Researcher: Which surface of prophage minor tail protein Z (GPZ) does this minibinder cover?

Modeller: An exposed strand edge and the largely hydrophobic faces of neighbouring helices. The binder's opening strand pairs with that edge, and its two helices lie against the target's. All structures and binding outcomes here are computed predictions, not measurements.

Researcher: The target sequence is MSVTIDIKGLKNGLAKIDALVVGTPKTTAKAINKALPKIKKATVDRVNEDYLITKANINKTIKVDKAGMTLSAFIRSKGGPIALTKFRVTPKSPPKRRGRIVKAQVMRNGGGGPIPNAFIARMRSGHIGAMYRKGADRYPIGQFHGPSVPSILGDAKISAFVGNKAEQELQKQMELALDALIGG

The starting binder is MNFIIKIKAKEIVIKFIDRIQELMEKEIDKSPGTPEEKDEMKAAVAKKFNKLKKEILKMMEKEEEE

The two are predicted to dock like this:
Amino acid sequence: MSVTIDIKGLKNGLAKIDALVVGTPKTTAKAINKALPKIKKATVDRVNEDYLITKANINKTIKVDKAGMTLSAFIRSKGGPIALTKFRVTPKSPPKRRGRIVKAQVMRNGGGGPIPNAFIARMRSGHIGAMYRKGADRYPIGQFHGPSVPSILGDAKISAFVGNKAEQELQKQMELALDALIGG
Amino acid sequence: MNFIIKIKAKEIVIKFIDRIQELMEKEIDKSPGTPEEKDEMKAAVAKKFNKLKKEILKMMEKEEEE
């Protein structure tokens, strides 16, 4: 089929361009917002591939700011160091026999190992922690922690993966929006 | 501690707009009409697409102030 544009056909095309001016920001925001859940899931999955922390504990640190009037969106992770027992720690509860060595593993493919002078204790809240005494006395005590989710995401390999995934998903959603906008 | 990544659409949207403009200019070239008429059509098209690009960039520039 040959498409021929005359002056009247171009005036109709110019009116369509005016509609594009009005519609493009909304279409872009929709494409961004369709990409966000996929990027968040990929981010959670990527952290879980390397670290022995549940997807639920990763996911609750991540907030998505949708695109609105500004055509920009953000994925944010906020949180502090994560209790070591949220990773792989043995024993999983306070042992009946004293002297059992506490072992911890943070990364899925890491070796893990013993933590000198650590003990497993149940807190008043019911939470179990890997603890240490800060000095020679029975108190005060401290709790061992692993890295925070923001710190994990800041690792160069993981940060690059997230950036690349965001670009790929946005490209896909914009191409879908292109087809809908042009082809009708 | 915080980790933030901004979802940036600028380059993708501009490429999209430029692609549409190229397609319309090619259709103008194929259409009947004098060279003067075709040049006038292309100028009108370019003016509208420049407005569109400026609007998109303004919306995205407000983000960079954060």

Each round mutates the best design so far and is compared with it. Does Lys6→Glu/Leu52→Ile outperform the start?

Modeller: No, it is predicted to underperform. On the binder's strand, Glu6 still touches target Phe74 and adds a hydrogen bond to target Ser72. In its second helix, Ile52 keeps target Val21 but loses Thr24, perhaps because isoleucine branches nearer the backbone. Either mutation could be responsible.

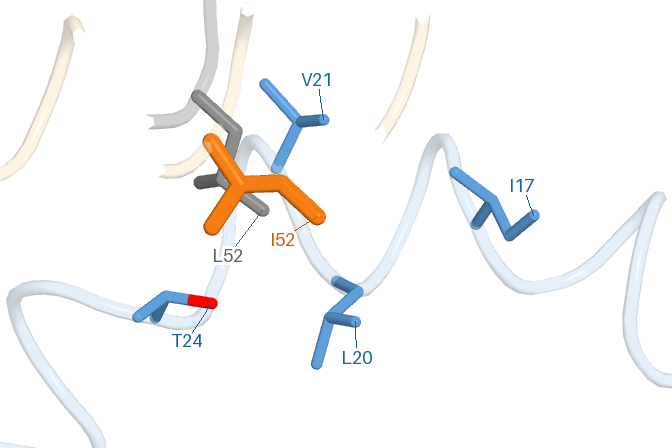
Leu52→Ile near target Val21 and Thr24, with the old side chain gray, the new one orange and target residues blue. The close-ups each come from a single predicted structure, whose polar contacts are dashed; the text goes by what most predictions agree on, which may be fewer bonds.

Researcher: How would you classify the effect of Asn2→Tyr/Ile56→Ser on binding?

Modeller: Decreased, in the prediction. The strand's Tyr2 settles against target Lys78, but small, polar Ser56 gives up the second helix's contact with target Pro25. That lost packing may outweigh the gain.

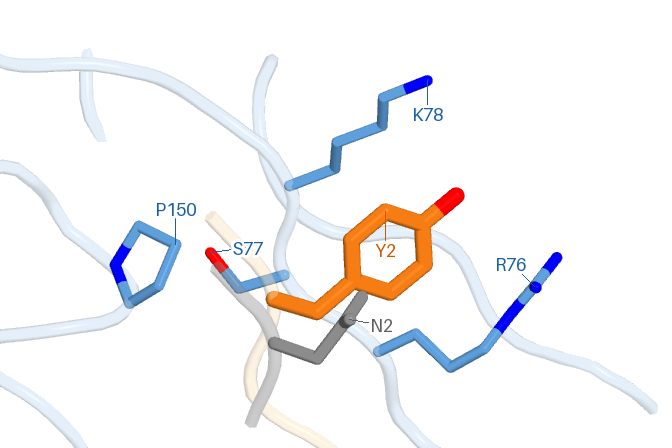
Asn2→Tyr near target Ser77, Lys78 and Pro150.

Researcher: Does the binder bind better with Ile12→Ala?

Modeller: No, predicted binding is about the same, so Ile12 stays. In the first helix, alanine keeps target Leu170 but no longer reaches Gln171 or Met174. Binder Phe16 picks up target Thr24 and Thr27, which may compensate.

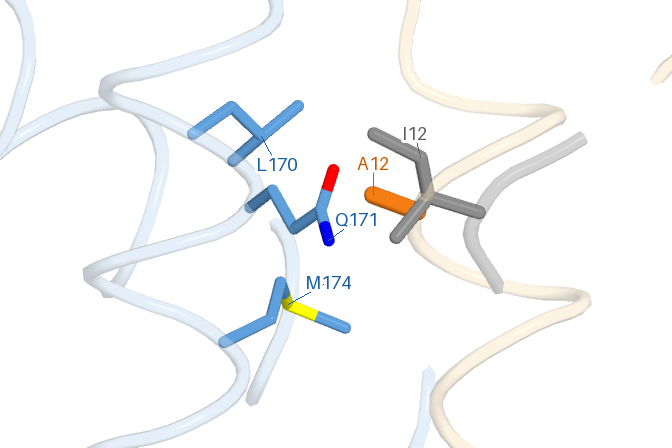
Ile12→Ala near target Leu170, Gln171 and Met174.

Researcher: Is it correct that Ile5→Leu outperforms the best design so far?

Modeller: Correct, by the prediction, and it carries forward. This strand position keeps its backbone hydrogen bond to target Ile75 and its contact with Val162, while losing packing against Ile75. Binder Met1 gains target Pro81, and binder Met41 gains target Gly13 and Leu14. Leucine's shape may seat the whole binder better, though the local contacts don't explain the improvement.

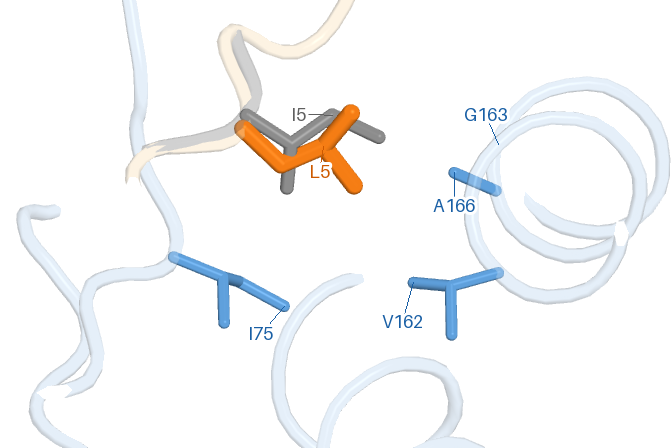
Ile5→Leu near target Ile75, Val162 and Ala166.

Researcher: Which way does Phe3→Asn/Met59→Arg move binding?

Modeller: Predicted binding decreases. The strand's Phe3 lies against target Pro150 and Leu153. Asparagine hydrogen-bonds to the Pro150 backbone but loses Leu153. In the second helix, Arg59 trades target Leu71 for Thr70 and a hydrogen bond to the Met69 backbone. Both swap hydrophobic packing for polar contacts, apparently a poor exchange.

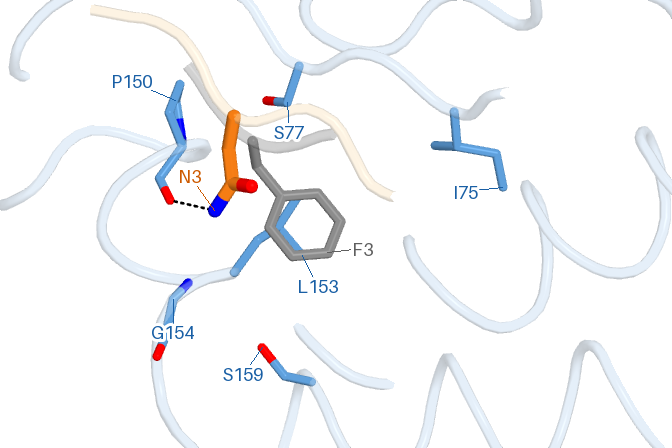
Phe3→Asn near target Pro150 and Leu153.

Researcher: Is binding better with Met60→Ile?

Modeller: No, it is modelled as worse. Late in the second helix, Met60 rests on target Leu71, which isoleucine hardly reaches. Methionine's longer, flexible chain probably spans the gap better.

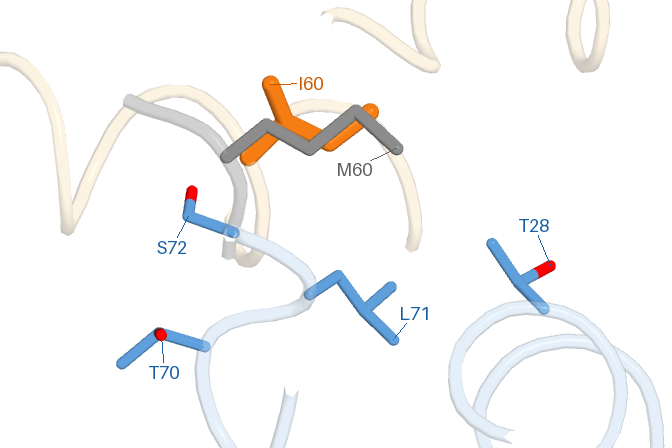
Met60→Ile near target Thr70, Leu71 and Ser72.

Researcher: Does Ile7→Val/Lys48→Arg/Phe49→Leu beat the best design so far?

Modeller: No, it is predicted to fall short. Just past the binder's strand, Val7 retains target Leu36 and Ala73. In the second helix, Arg48 preserves the salt bridge to target Asp18, and Leu49, like the phenylalanine, only grazes the target. Binder Leu5 loses target Val162 and binder Met41 loses target Leu14, but no single culprit emerges.

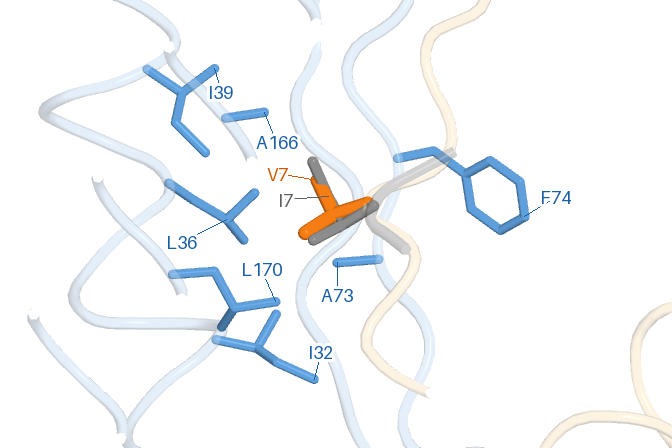
Ile7→Val near target Leu36, Ala73 and Phe74.

Researcher: How would you classify Phe3→Tyr/Met24→Ile/Phe49→Tyr?

Modeller: As a predicted decrease. Tyr3 keeps the ring's contacts and hydrogen-bonds to target Ser159, while Tyr49 hydrogen-bonds to target Thr24. In the first helix, however, Ile24 loses methionine's contact with target Ile5, and binder Leu52 slips off target Val21. The new bonds may not repay the lost packing and the cost of taking hydroxyls out of water.

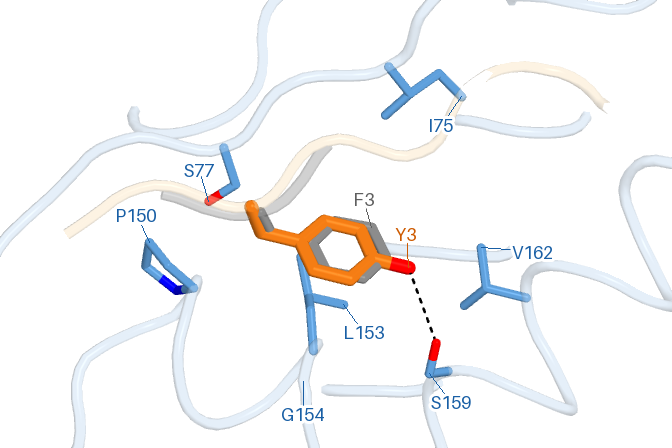
Phe3→Tyr near target Pro150, Leu153 and Ser159.

Researcher: Does Phe3→Glu/Phe16→Asp improve binding?

Modeller: No, the prediction is far worse. Glu3 loses target Pro150 and Leu153, and the strand pairing shifts, with binder Asn2 taking over the backbone bond to target Ser77. In the first helix, Asp16 loses target Met174 and puts a negative charge beside Glu175. Acids probably suit neither of these largely nonpolar patches.

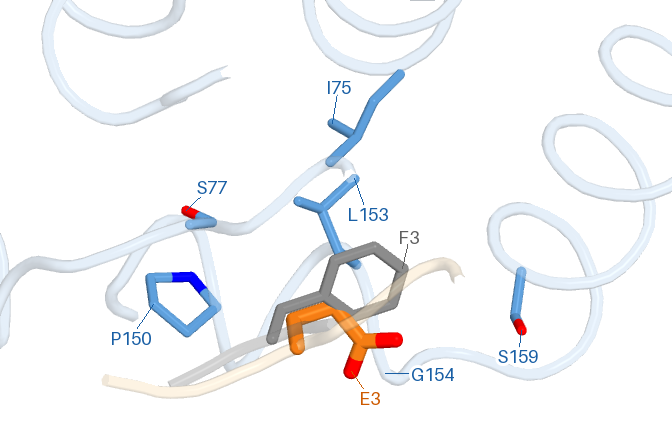
Phe3→Glu near target Ser77, Pro150 and Leu153.

Researcher: Would Phe3→Asn/Met41→Leu outperform the best design so far?

Modeller: No, it is predicted to underperform by a wide margin. Asn3 again gives up target Leu153. In the second helix, Leu41 keeps target Leu10 and Leu14 but loses Gly13. The missing ring is a recurring suspect, although the two effects aren't separated.

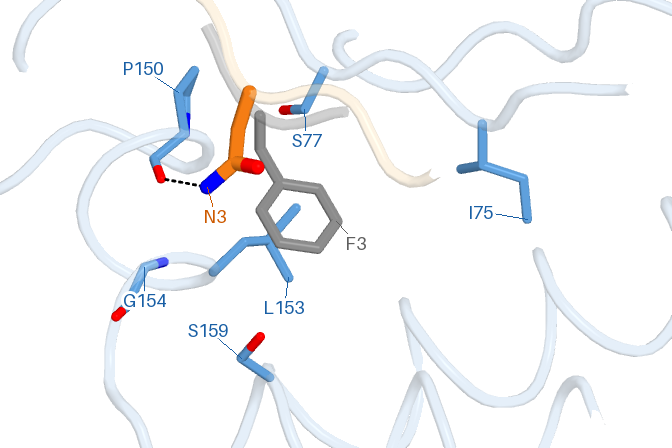
Phe3→Asn near target Pro150, Leu153 and Gly154.

Researcher: What is the effect of Ile4→Ala/Met41→Leu/Val45→Ala?

Modeller: Predicted binding increases, and all three carry forward. Leu41 now holds methionine's partners, target Leu10, Gly13 and Leu14, and adds target Ile5 and Ile17. One helical turn along, Ala45 still touches Ile17, while the strand's Ala4 lets go of target Phe74. The smaller Ala45 may let leucine settle closer, which would fit its poorer packing alongside Val45, but the credit belongs to the set.

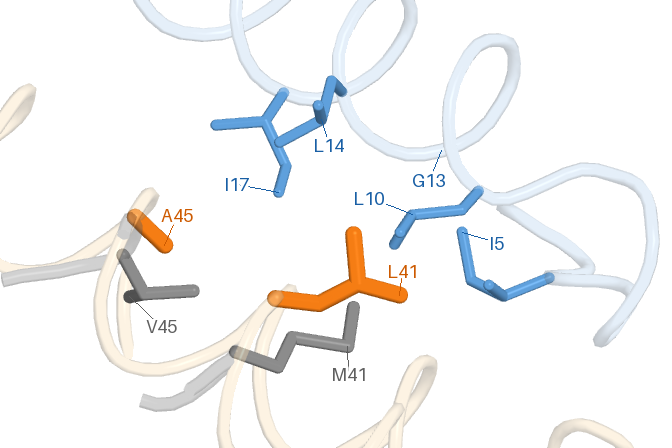
Met41→Leu/Val45→Ala near target Leu10, Leu14 and Ile17.

Researcher: Does the binder do better with Met1→His/Gly33→Ile?

Modeller: Yes, it is predicted to bind better, and both are kept. His1 retains the backbone bond to target Gly79 and the packing against Pro81 and Pro150, and its ring adds hydrogen bonds to Ser148 and Ser151. Between the binder's helices, Ile33 meets target Lys8, where glycine made no lasting contact. Either or both may help.

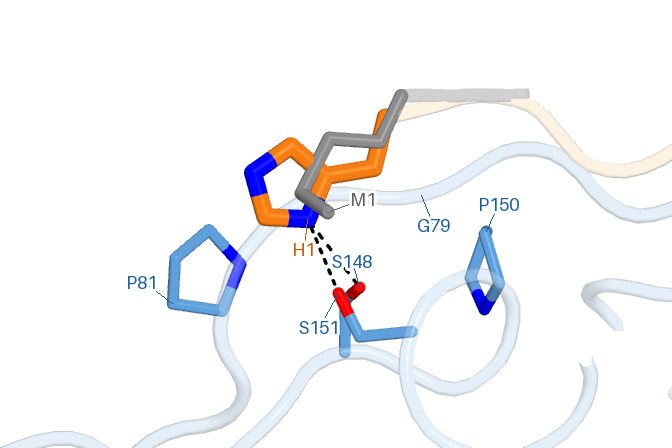
Met1→His near target Ser148, Pro150 and Ser151.

Researcher: Is it correct that Lys6→Ile/Glu66→Ala does better than the best design so far?

Modeller: No, it is expected to do worse. Ile6 touches target Phe74 as lysine does, and neither residue at the binder's tail engages the target steadily. Binder His1 loses target Ser148 and Pro150, but the contacts at the mutated sites don't explain why.

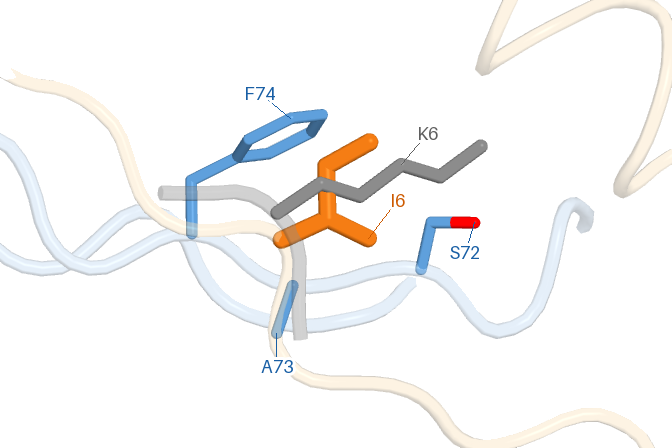
Lys6→Ile near target Ser72, Ala73 and Phe74.

Researcher: How does Asn2→Leu/Lys8→Tyr/Ile33→Asp affect binding?

Modeller: It decreases sharply in the prediction. Leu2 gains target Lys78, the binder's loop position 8 stays peripheral, and Asp33 keeps target Lys8 while hydrogen-bonding to the Gly9 backbone. Yet binder His1 loses its bond to target Ser151, binder Phe3 loses target Ser159, and binder Ile7 loses target Ala166. The strand may be seated less well, though the cause is unclear.

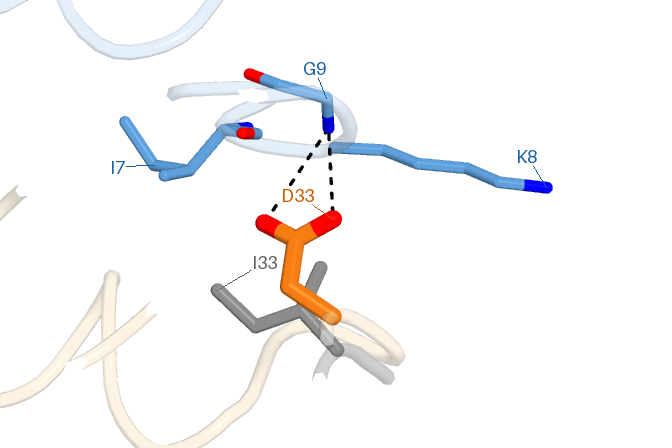
Ile33→Asp near target Ile7, Lys8 and Gly9.

Researcher: Is binding better with Phe49→Met?

Modeller: No, it is predicted to be worse. By now, Phe49 lies against target Leu20 and Val21, whereas methionine only brushes Val21. The broad ring probably fills this space between helices better.

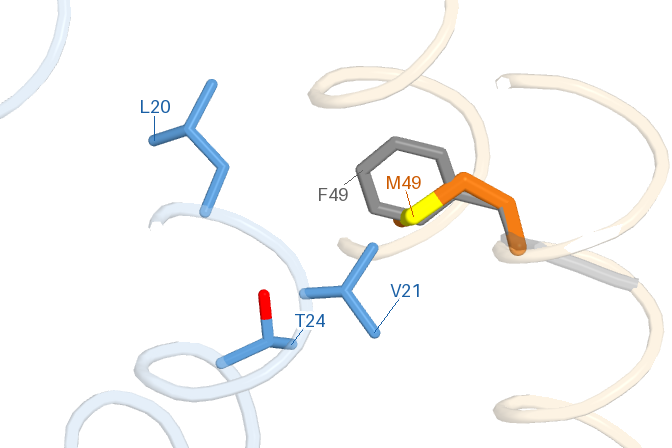
Phe49→Met near target Leu20, Val21 and Thr24.

Researcher: Which design is best overall?

Modeller: The one carrying Met1→His/Ile4→Ala/Ile5→Leu/Gly33→Ile/Met41→Leu/Val45→Ala. It is predicted to bind far better than the start, with a confidently modelled interface.

Its sequence is HNFALKIKAKEIVIKFIDRIQELMEKEIDKSPITPEEKDELKAAAAKKFNKLKKEILKMMEKEEEE

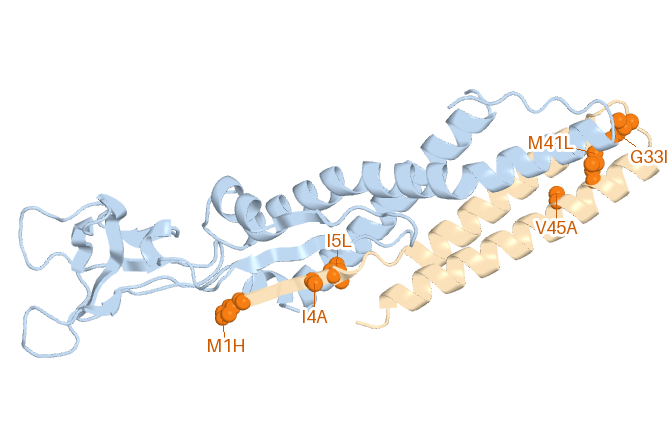
The final complex, with the target pale blue, the binder pale orange and side chains that differ from the start as orange spheres.

Researcher: What does this target want from a binder?

Modeller: The predictions favor a strand whose positions 1, 3, 5 and 7 pair with the backbone of target Gly79, Ser77, Ile75 and Ala73. They favor leucine at 5 and appear to favor phenylalanine at 3, although that ring is only ever replaced alongside other mutations. Histidine at 1, reaching two target serines, does well together with isoleucine at 33.

On the binder's helices, they favor hydrophobic side chains that fit: Phe16 by target Met174 and Leu178, Leu41 with Ala45 against target Leu10 to Ile17, Phe49 on target Leu20 and Val21, and the long Met60 on target Leu71. Binder Lys48 supplies a salt bridge to target Asp18, and position 12 tolerates alanine.

The predictions argue against acids at the aromatic positions 3 and 16, losing reach at 60, and giving up hydrophobic packing to gain a hydrogen bond.